# Fitting a minibinder to a bacterial nucleotidyl transferase domain

A surface that mixes aromatic rings with acidic side chains poses two chemical problems at once: burying the rings is favorable, while taking water away from the charges is costly. The target, a bacterial polymerase nucleotidyl transferase domain-containing protein, presents such a site.

Target sequence: MALSKDEVIRIANAFLETIRDKQNVRQAYLFGSFAKGTAKPYGDVDLAIVLASSDSSEESPFDESFRIFHEAQEYNSLLEVVCFRQEEFDQDGGAIVKKIKQEGIRLI

Starting 65-residue binder: SPEEDGLAPEARERRARFTAKLVRALAEQNGIPVSDAEFEEVVEILRGFTKDDLKILQYLLVRAL

Structure prediction before any mutation:
């Protein structure tokens, strides 16, 4: 039985709340099949997280992205996270960033 | 070795599948359709990747799209 869009939004928002103490999340979007309304019974919940660029972070962007993905999976195995820093999200014209901005459901 | 890198079996499976989704998206962006059967073959290959390889590949594929 597939999750409703409202349930997906609640799951994503609840996860985002769990990381607010450790991460400066500037924007967040649901994207992919749930955002487009094509979700399947086993469908993943694709979540884009835009982080503030912080000089206090000693973690590499590779490790940061991998860790947040892991934390999301531990919270709810349906959550699949991609991370961007604010400057790359604002200035990056990549196809995935454009799709997120065009088709995504903004949560933050 | 994948079995020794500390990535739990379920986590490895979901990472491999997410990375395969990114691979398919990139292929399709370049005019190369990927069937469901071919997708599952990519997943099988990615199950053999180390944690560090999956970490780097996932990061780079997101930026390549």

All structures and outcomes are computed rather than measured, with each effect judged by comparing predicted interfaces. Every variant changes the working design, meaning the best binder so far.

## 1. F18L and K21E

With F18L and K21E in helix 1, the binder is predicted to bind far worse. Originally, its Phe18 rests against target Phe69, Glu80 and Val82, while its Lys21 forms salt bridges with target Asp44, Asp46 and Glu80. The variant cannot be placed reliably; a smaller hydrophobic group and an acid facing acids could both contribute.

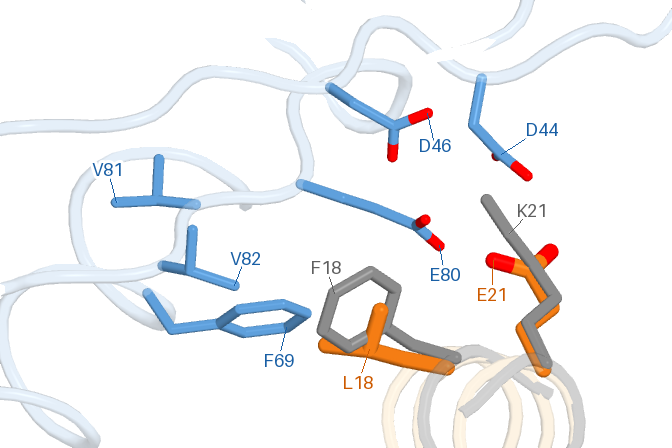
F18L and K21E are overlaid on the earlier pose near target Asp44, Phe69 and Glu80, with old side chains gray, new ones orange and target residues blue. These views use one predicted model apiece and draw its polar contacts as dashes; the description keeps to bonds found in a majority of the models.

## 2. R14K and K21R

Exchanging basic residues in helix 1 through R14K and K21R leaves predicted binding about the same. Binder Lys14 still touches target Gln73 but loses the hydrogen bond, and binder Arg21 keeps the salt bridges. Either positive side chain appears to suit the acidic cluster.

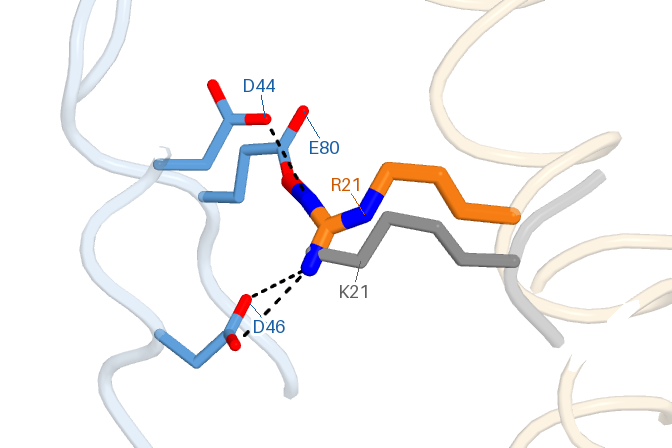
K21R is shown beside target Asp44, Asp46 and Glu80.

## 3. F18K, K21N and L65M

Combining F18K, K21N and L65M gives far worse predicted binding. No dependable complex emerges. Position 18 trades its ring for a charge, and position 21 becomes neutral, both plausible penalties. The binder's terminal Leu65 ordinarily touches target Ile96 and shares a backbone hydrogen bond with target Ala95; methionine's effect there cannot be separated.

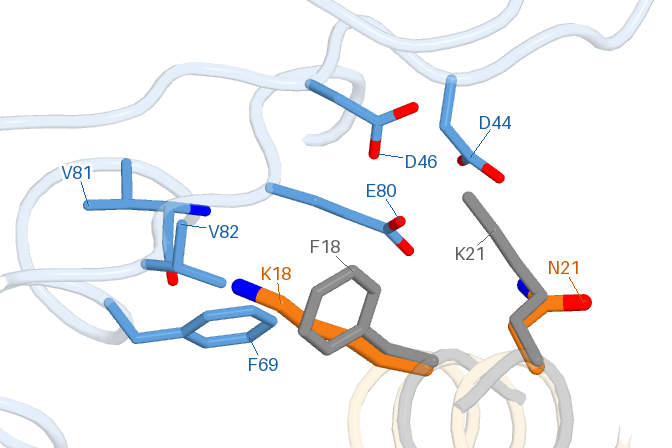
F18K and K21N are overlaid on the earlier pose near target Asp44, Phe69 and Glu80.

## 4. F18Y, K55R and I56V

The variant carrying F18Y, K55R and I56V is predicted to bind much worse. In the working design's helix 3, Lys55 lies against target Phe62 and Phe66 and pairs with Asp63, while binder Ile56 touches target Phe62. Each change is chemically conservative, yet together they leave the binder's placement uncertain, suggesting that shape matters too.

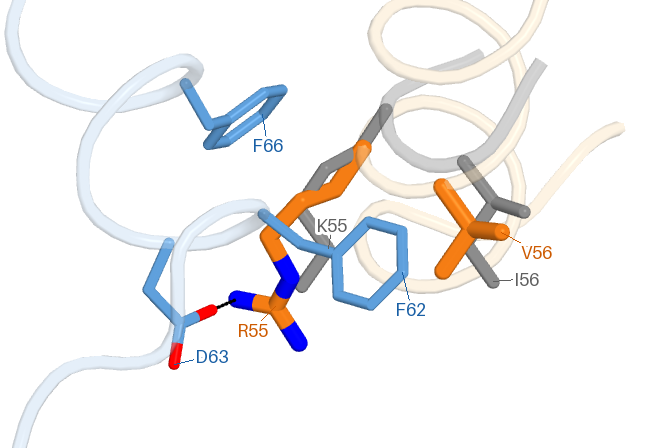
K55R and I56V appear with target Phe62, Asp63 and Phe66.

## 5. R14L, K51R and R63Q

Predicted binding is far worse with R14L, K51R and R63Q. Beforehand, binder Arg14 meets target Gln73, and binder Lys51 meets target Phe66. Arg63, in helix 3, hydrogen-bonds to the target's Cys83 backbone and pairs with its Glu88. Glutamine cannot make that salt bridge, a possible cause, though the variant has no trustworthy structure.

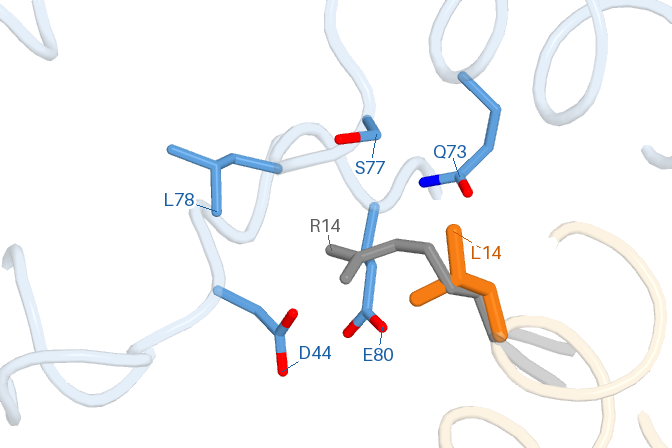
R14L is overlaid on the earlier pose near target Gln73, Ser77 and Leu78.

## 6. K21R, K51R and I56F

Together, K21R, K51R and I56F make little difference to predicted binding. Binder Arg21 pairs with target Asp44 and Glu80, though not Asp46, while binder Arg51 and Phe56 maintain contact with target Phe66 and Phe62, respectively. K51R therefore seems an unlikely cause of the previous loss.

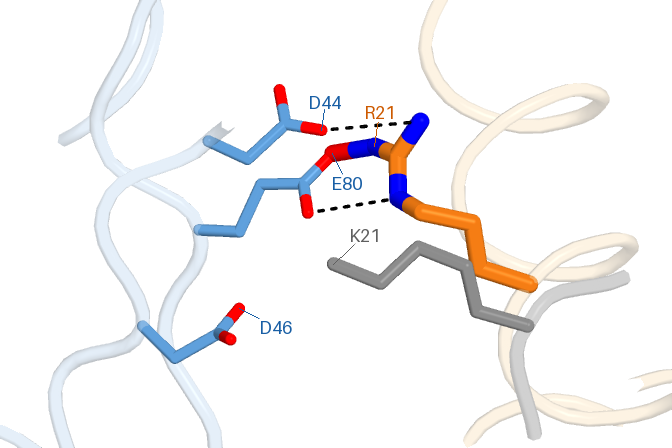
K21R appears among target Asp44, Asp46 and Glu80.

## 7. R14H and R63I

R14H with R63I yields a binder predicted to bind far worse. Its position on the target is unresolved. Isoleucine offers neither the charge nor the side-chain hydrogen bonding of binder Arg63, but the same two arginines are replaced as in variant 5, so neither is isolated.

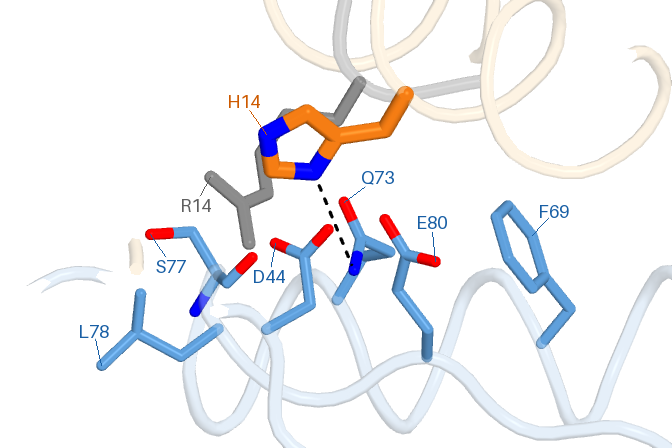
R14H is shown near target Phe69, Gln73 and Glu80.

## 8. T50S and Q58S

After T50S in a loop and Q58S in helix 3, the binder is predicted to bind far better, and it becomes the working design. Its former Gln58 only grazes target Phe69, and neither Thr50 nor the new serines make steady target contact.

Elsewhere, binder Arg15 gains contact with target His70 and binder Tyr59 with target Ser65, while binder Arg14 loses its hydrogen bond to target Gln73. Smaller side chains may let the helices settle differently, but the contacts do not explain so large a gain.

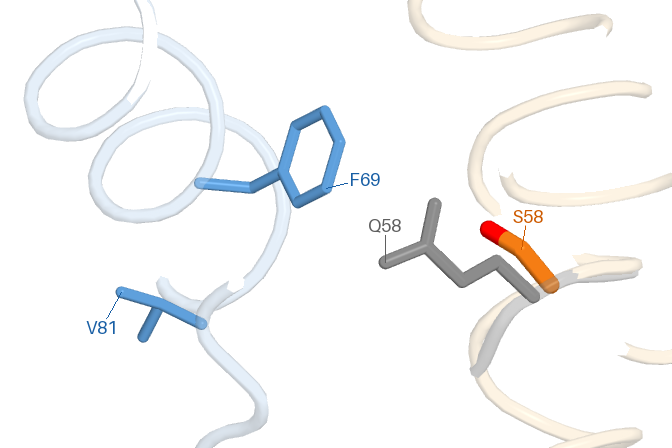
Q58S is shown with target Phe69 and Val81.

## 9. R15A, G48N and K51Y

Introducing R15A, G48N and K51Y makes predicted binding worse. In helix 1, Ala15 keeps target Phe66 but gives up Phe69 and His70, and binder Leu7 loses target Phe66. Binder Tyr51 adds a hydrogen bond to target His70, while position 48, in helix 2, still makes no steady contact. An added hydrogen bond thus guarantees no net gain.

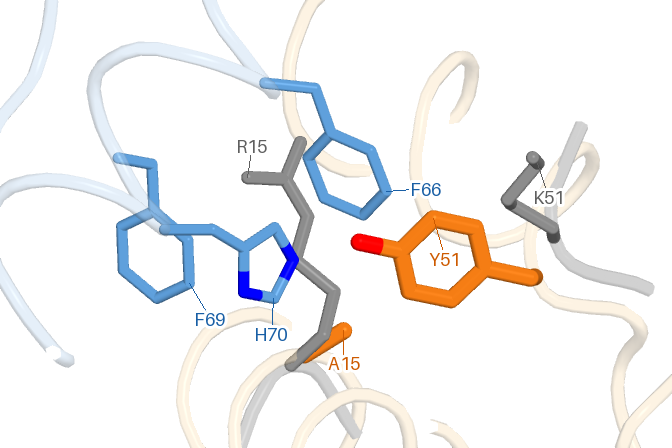
R15A and K51Y appear beside target Phe66, Phe69 and His70.

## 10. R14A, R15H and K55E

A binder with R14A, R15H and K55E is predicted to bind far worse. Its Ala14 and His15 retain their partners, and His15 adds a hydrogen bond to target His70. Binder Glu55, however, loses target Phe62 and puts negative charge beside target Asp63. Repulsion in place of a salt bridge is the likeliest explanation.

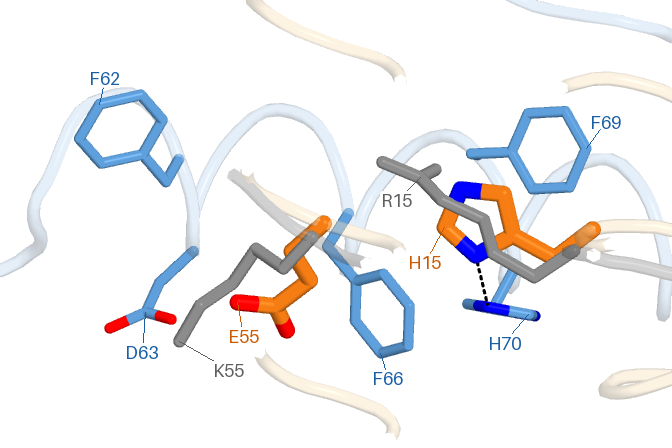
R15H and K55E are shown with target Phe62, Asp63, Phe66 and His70.

## 11. A11V and R14V

Predicted binding holds roughly steady with A11V and R14V in helix 1. Binder Val11 meets target His70 more fully, and binder Val14 touches target Phe69 and His70 besides Gln73. These gains may be offset as binder Arg15 loses target Phe69 and binder Tyr59 loses target Ser65.

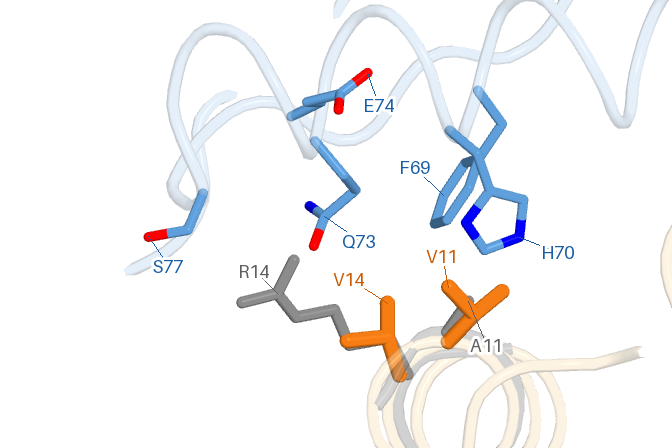
A11V and R14V appear near target Phe69, His70 and Gln73.

## 12. E4L, R15S and E41R

E4L, R15S and E41R leave predicted binding essentially unchanged. Binder positions 4 and 41 make no lasting target contact before or after. Binder Ser15 keeps only target Phe66, just as alanine does, so losing arginine's reach probably does not explain variant 9 by itself.

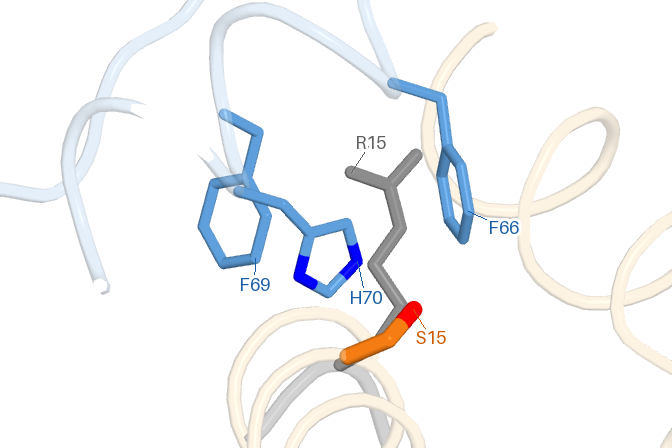
R15S is shown beside target Phe66, Phe69 and His70.

## 13. F18Y, K21N and K55M

With F18Y, K21N and K55M, predicted binding becomes far worse. The complex is too uncertain to assign new contacts. Neutral residues cannot replace the binder lysines' salt bridges to target Asp44, Glu80 and Asp63, and the added hydroxyl at binder position 18 may also fit poorly.

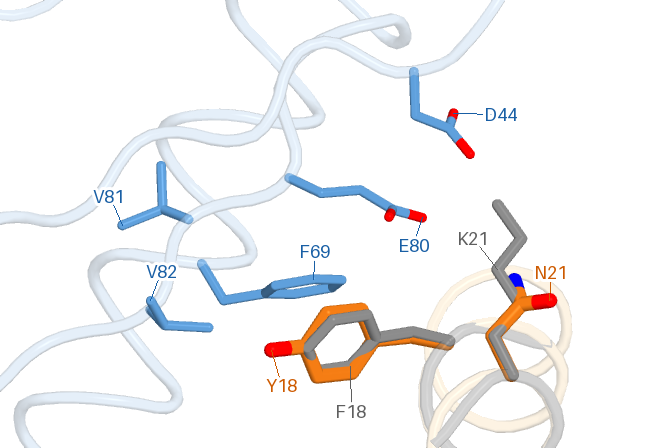
F18Y and K21N are overlaid on the earlier pose near target Asp44, Phe69 and Glu80.

## 14. K55D and L65V

The K55D and L65V variant is predicted to bind much worse. It finds no reliable placement. Binder Leu65 only brushes target Ala95 and Ile96 in the working design, so suspicion falls on binder Asp55, which lacks lysine's long hydrocarbon stem and could repel target Asp63.

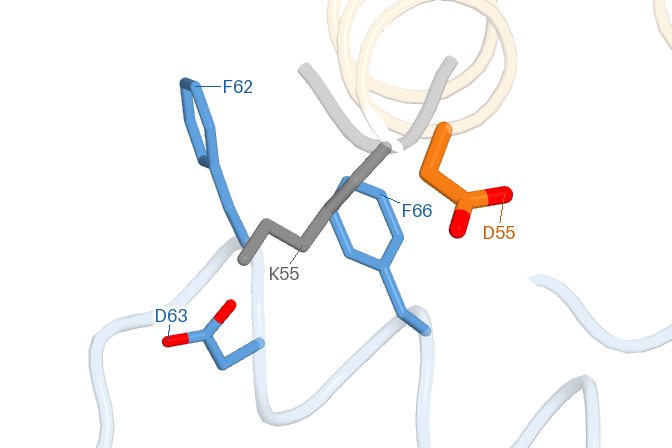
K55D appears with target Phe62, Asp63 and Phe66.

## 15. R14W, R15S and D52E

R14W, R15S and D52E give a binder predicted to bind better, and all three enter the working design. Where binder Arg14 touches only target Gln73, Trp14 also reaches Phe69 and Glu74. Binder Ser15 retains just target Phe66, and position 52, in helix 3, has no steady partner either way. The broad indole ring plausibly helps by covering more surface, although no variant tests it alone.

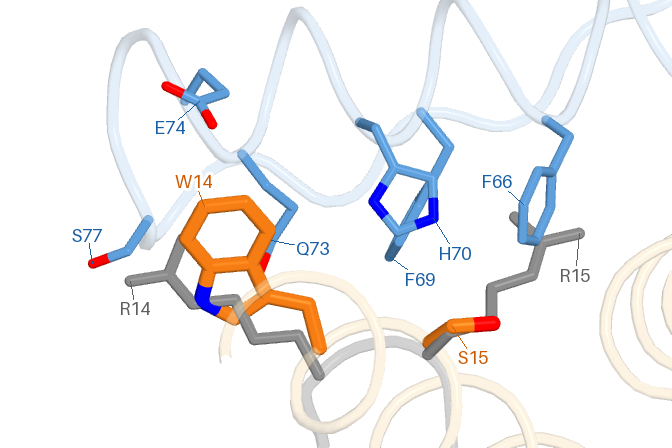
R14W and R15S are shown with target Phe66, Phe69, Gln73 and Glu74.

## 16. I56F and Y59L

Changing helix 3 with I56F and Y59L makes predicted binding far worse. Binder Tyr59 ordinarily lies against target Pro61, Phe62 and Ser65; the variant's arrangement is uncertain. Since variant 6 tolerates I56F, losing the tyrosine ring is the more probable cause.

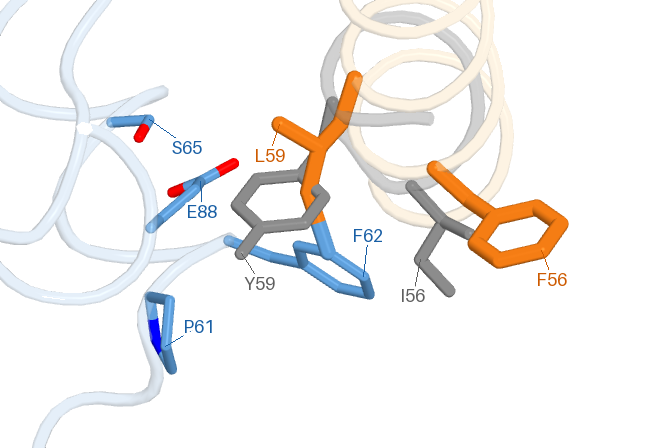
I56F and Y59L appear near target Pro61, Phe62 and Ser65.

## 17. K55E and R63A

Given K55E and R63A, the binder is predicted to bind far worse. No credible complex forms in the prediction. Helix 3 loses the positive charges that pair with target Asp63 and Glu88, and either loss could contribute.

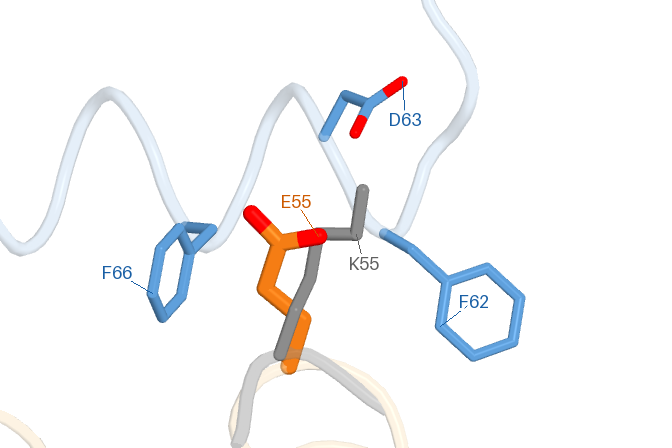
K55E is overlaid on the earlier pose near target Phe62, Asp63 and Phe66.

## What the target wants from a binder

The best design is variant 15, which carries R14W, R15S, T50S, D52E and Q58S. It is predicted to bind far better than the start, through a confidently modelled interface.

Final sequence: SPEEDGLAPEAREWSARFTAKLVRALAEQNGIPVSDAEFEEVVEILRGFSKEDLKILSYLLVRAL

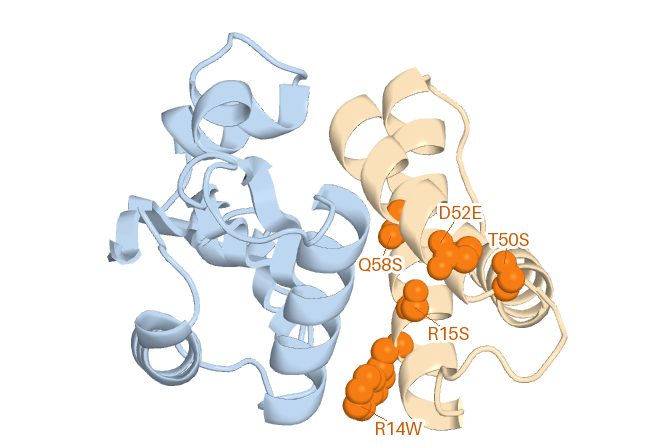
The final complex shows the target in pale blue and the binder in pale orange, with side chains that differ from the start as orange spheres.

The predictions favor positive binder residues opposite the target's acids: lysine or arginine at 21 for Asp44 and Glu80, lysine at 55 for Asp63, and arginine at 63 for Glu88 and the Cys83 backbone. They also favor aromatic coverage, with binder Trp14 and Phe18 against target Phe69, and binder Tyr59 against target Pro61 and Phe62. Binder Val62 extends the nonpolar contact to target Val82 and Phe84. Serines at binder positions 50 and 58 are favored as a pair, despite making no steady contact.

The predictions argue against acidic or neutral replacements at binder positions 21, 55 and 63, and against altering its Phe18 or Tyr59. Because every variant combines changes, these preferences for individual positions remain inferences.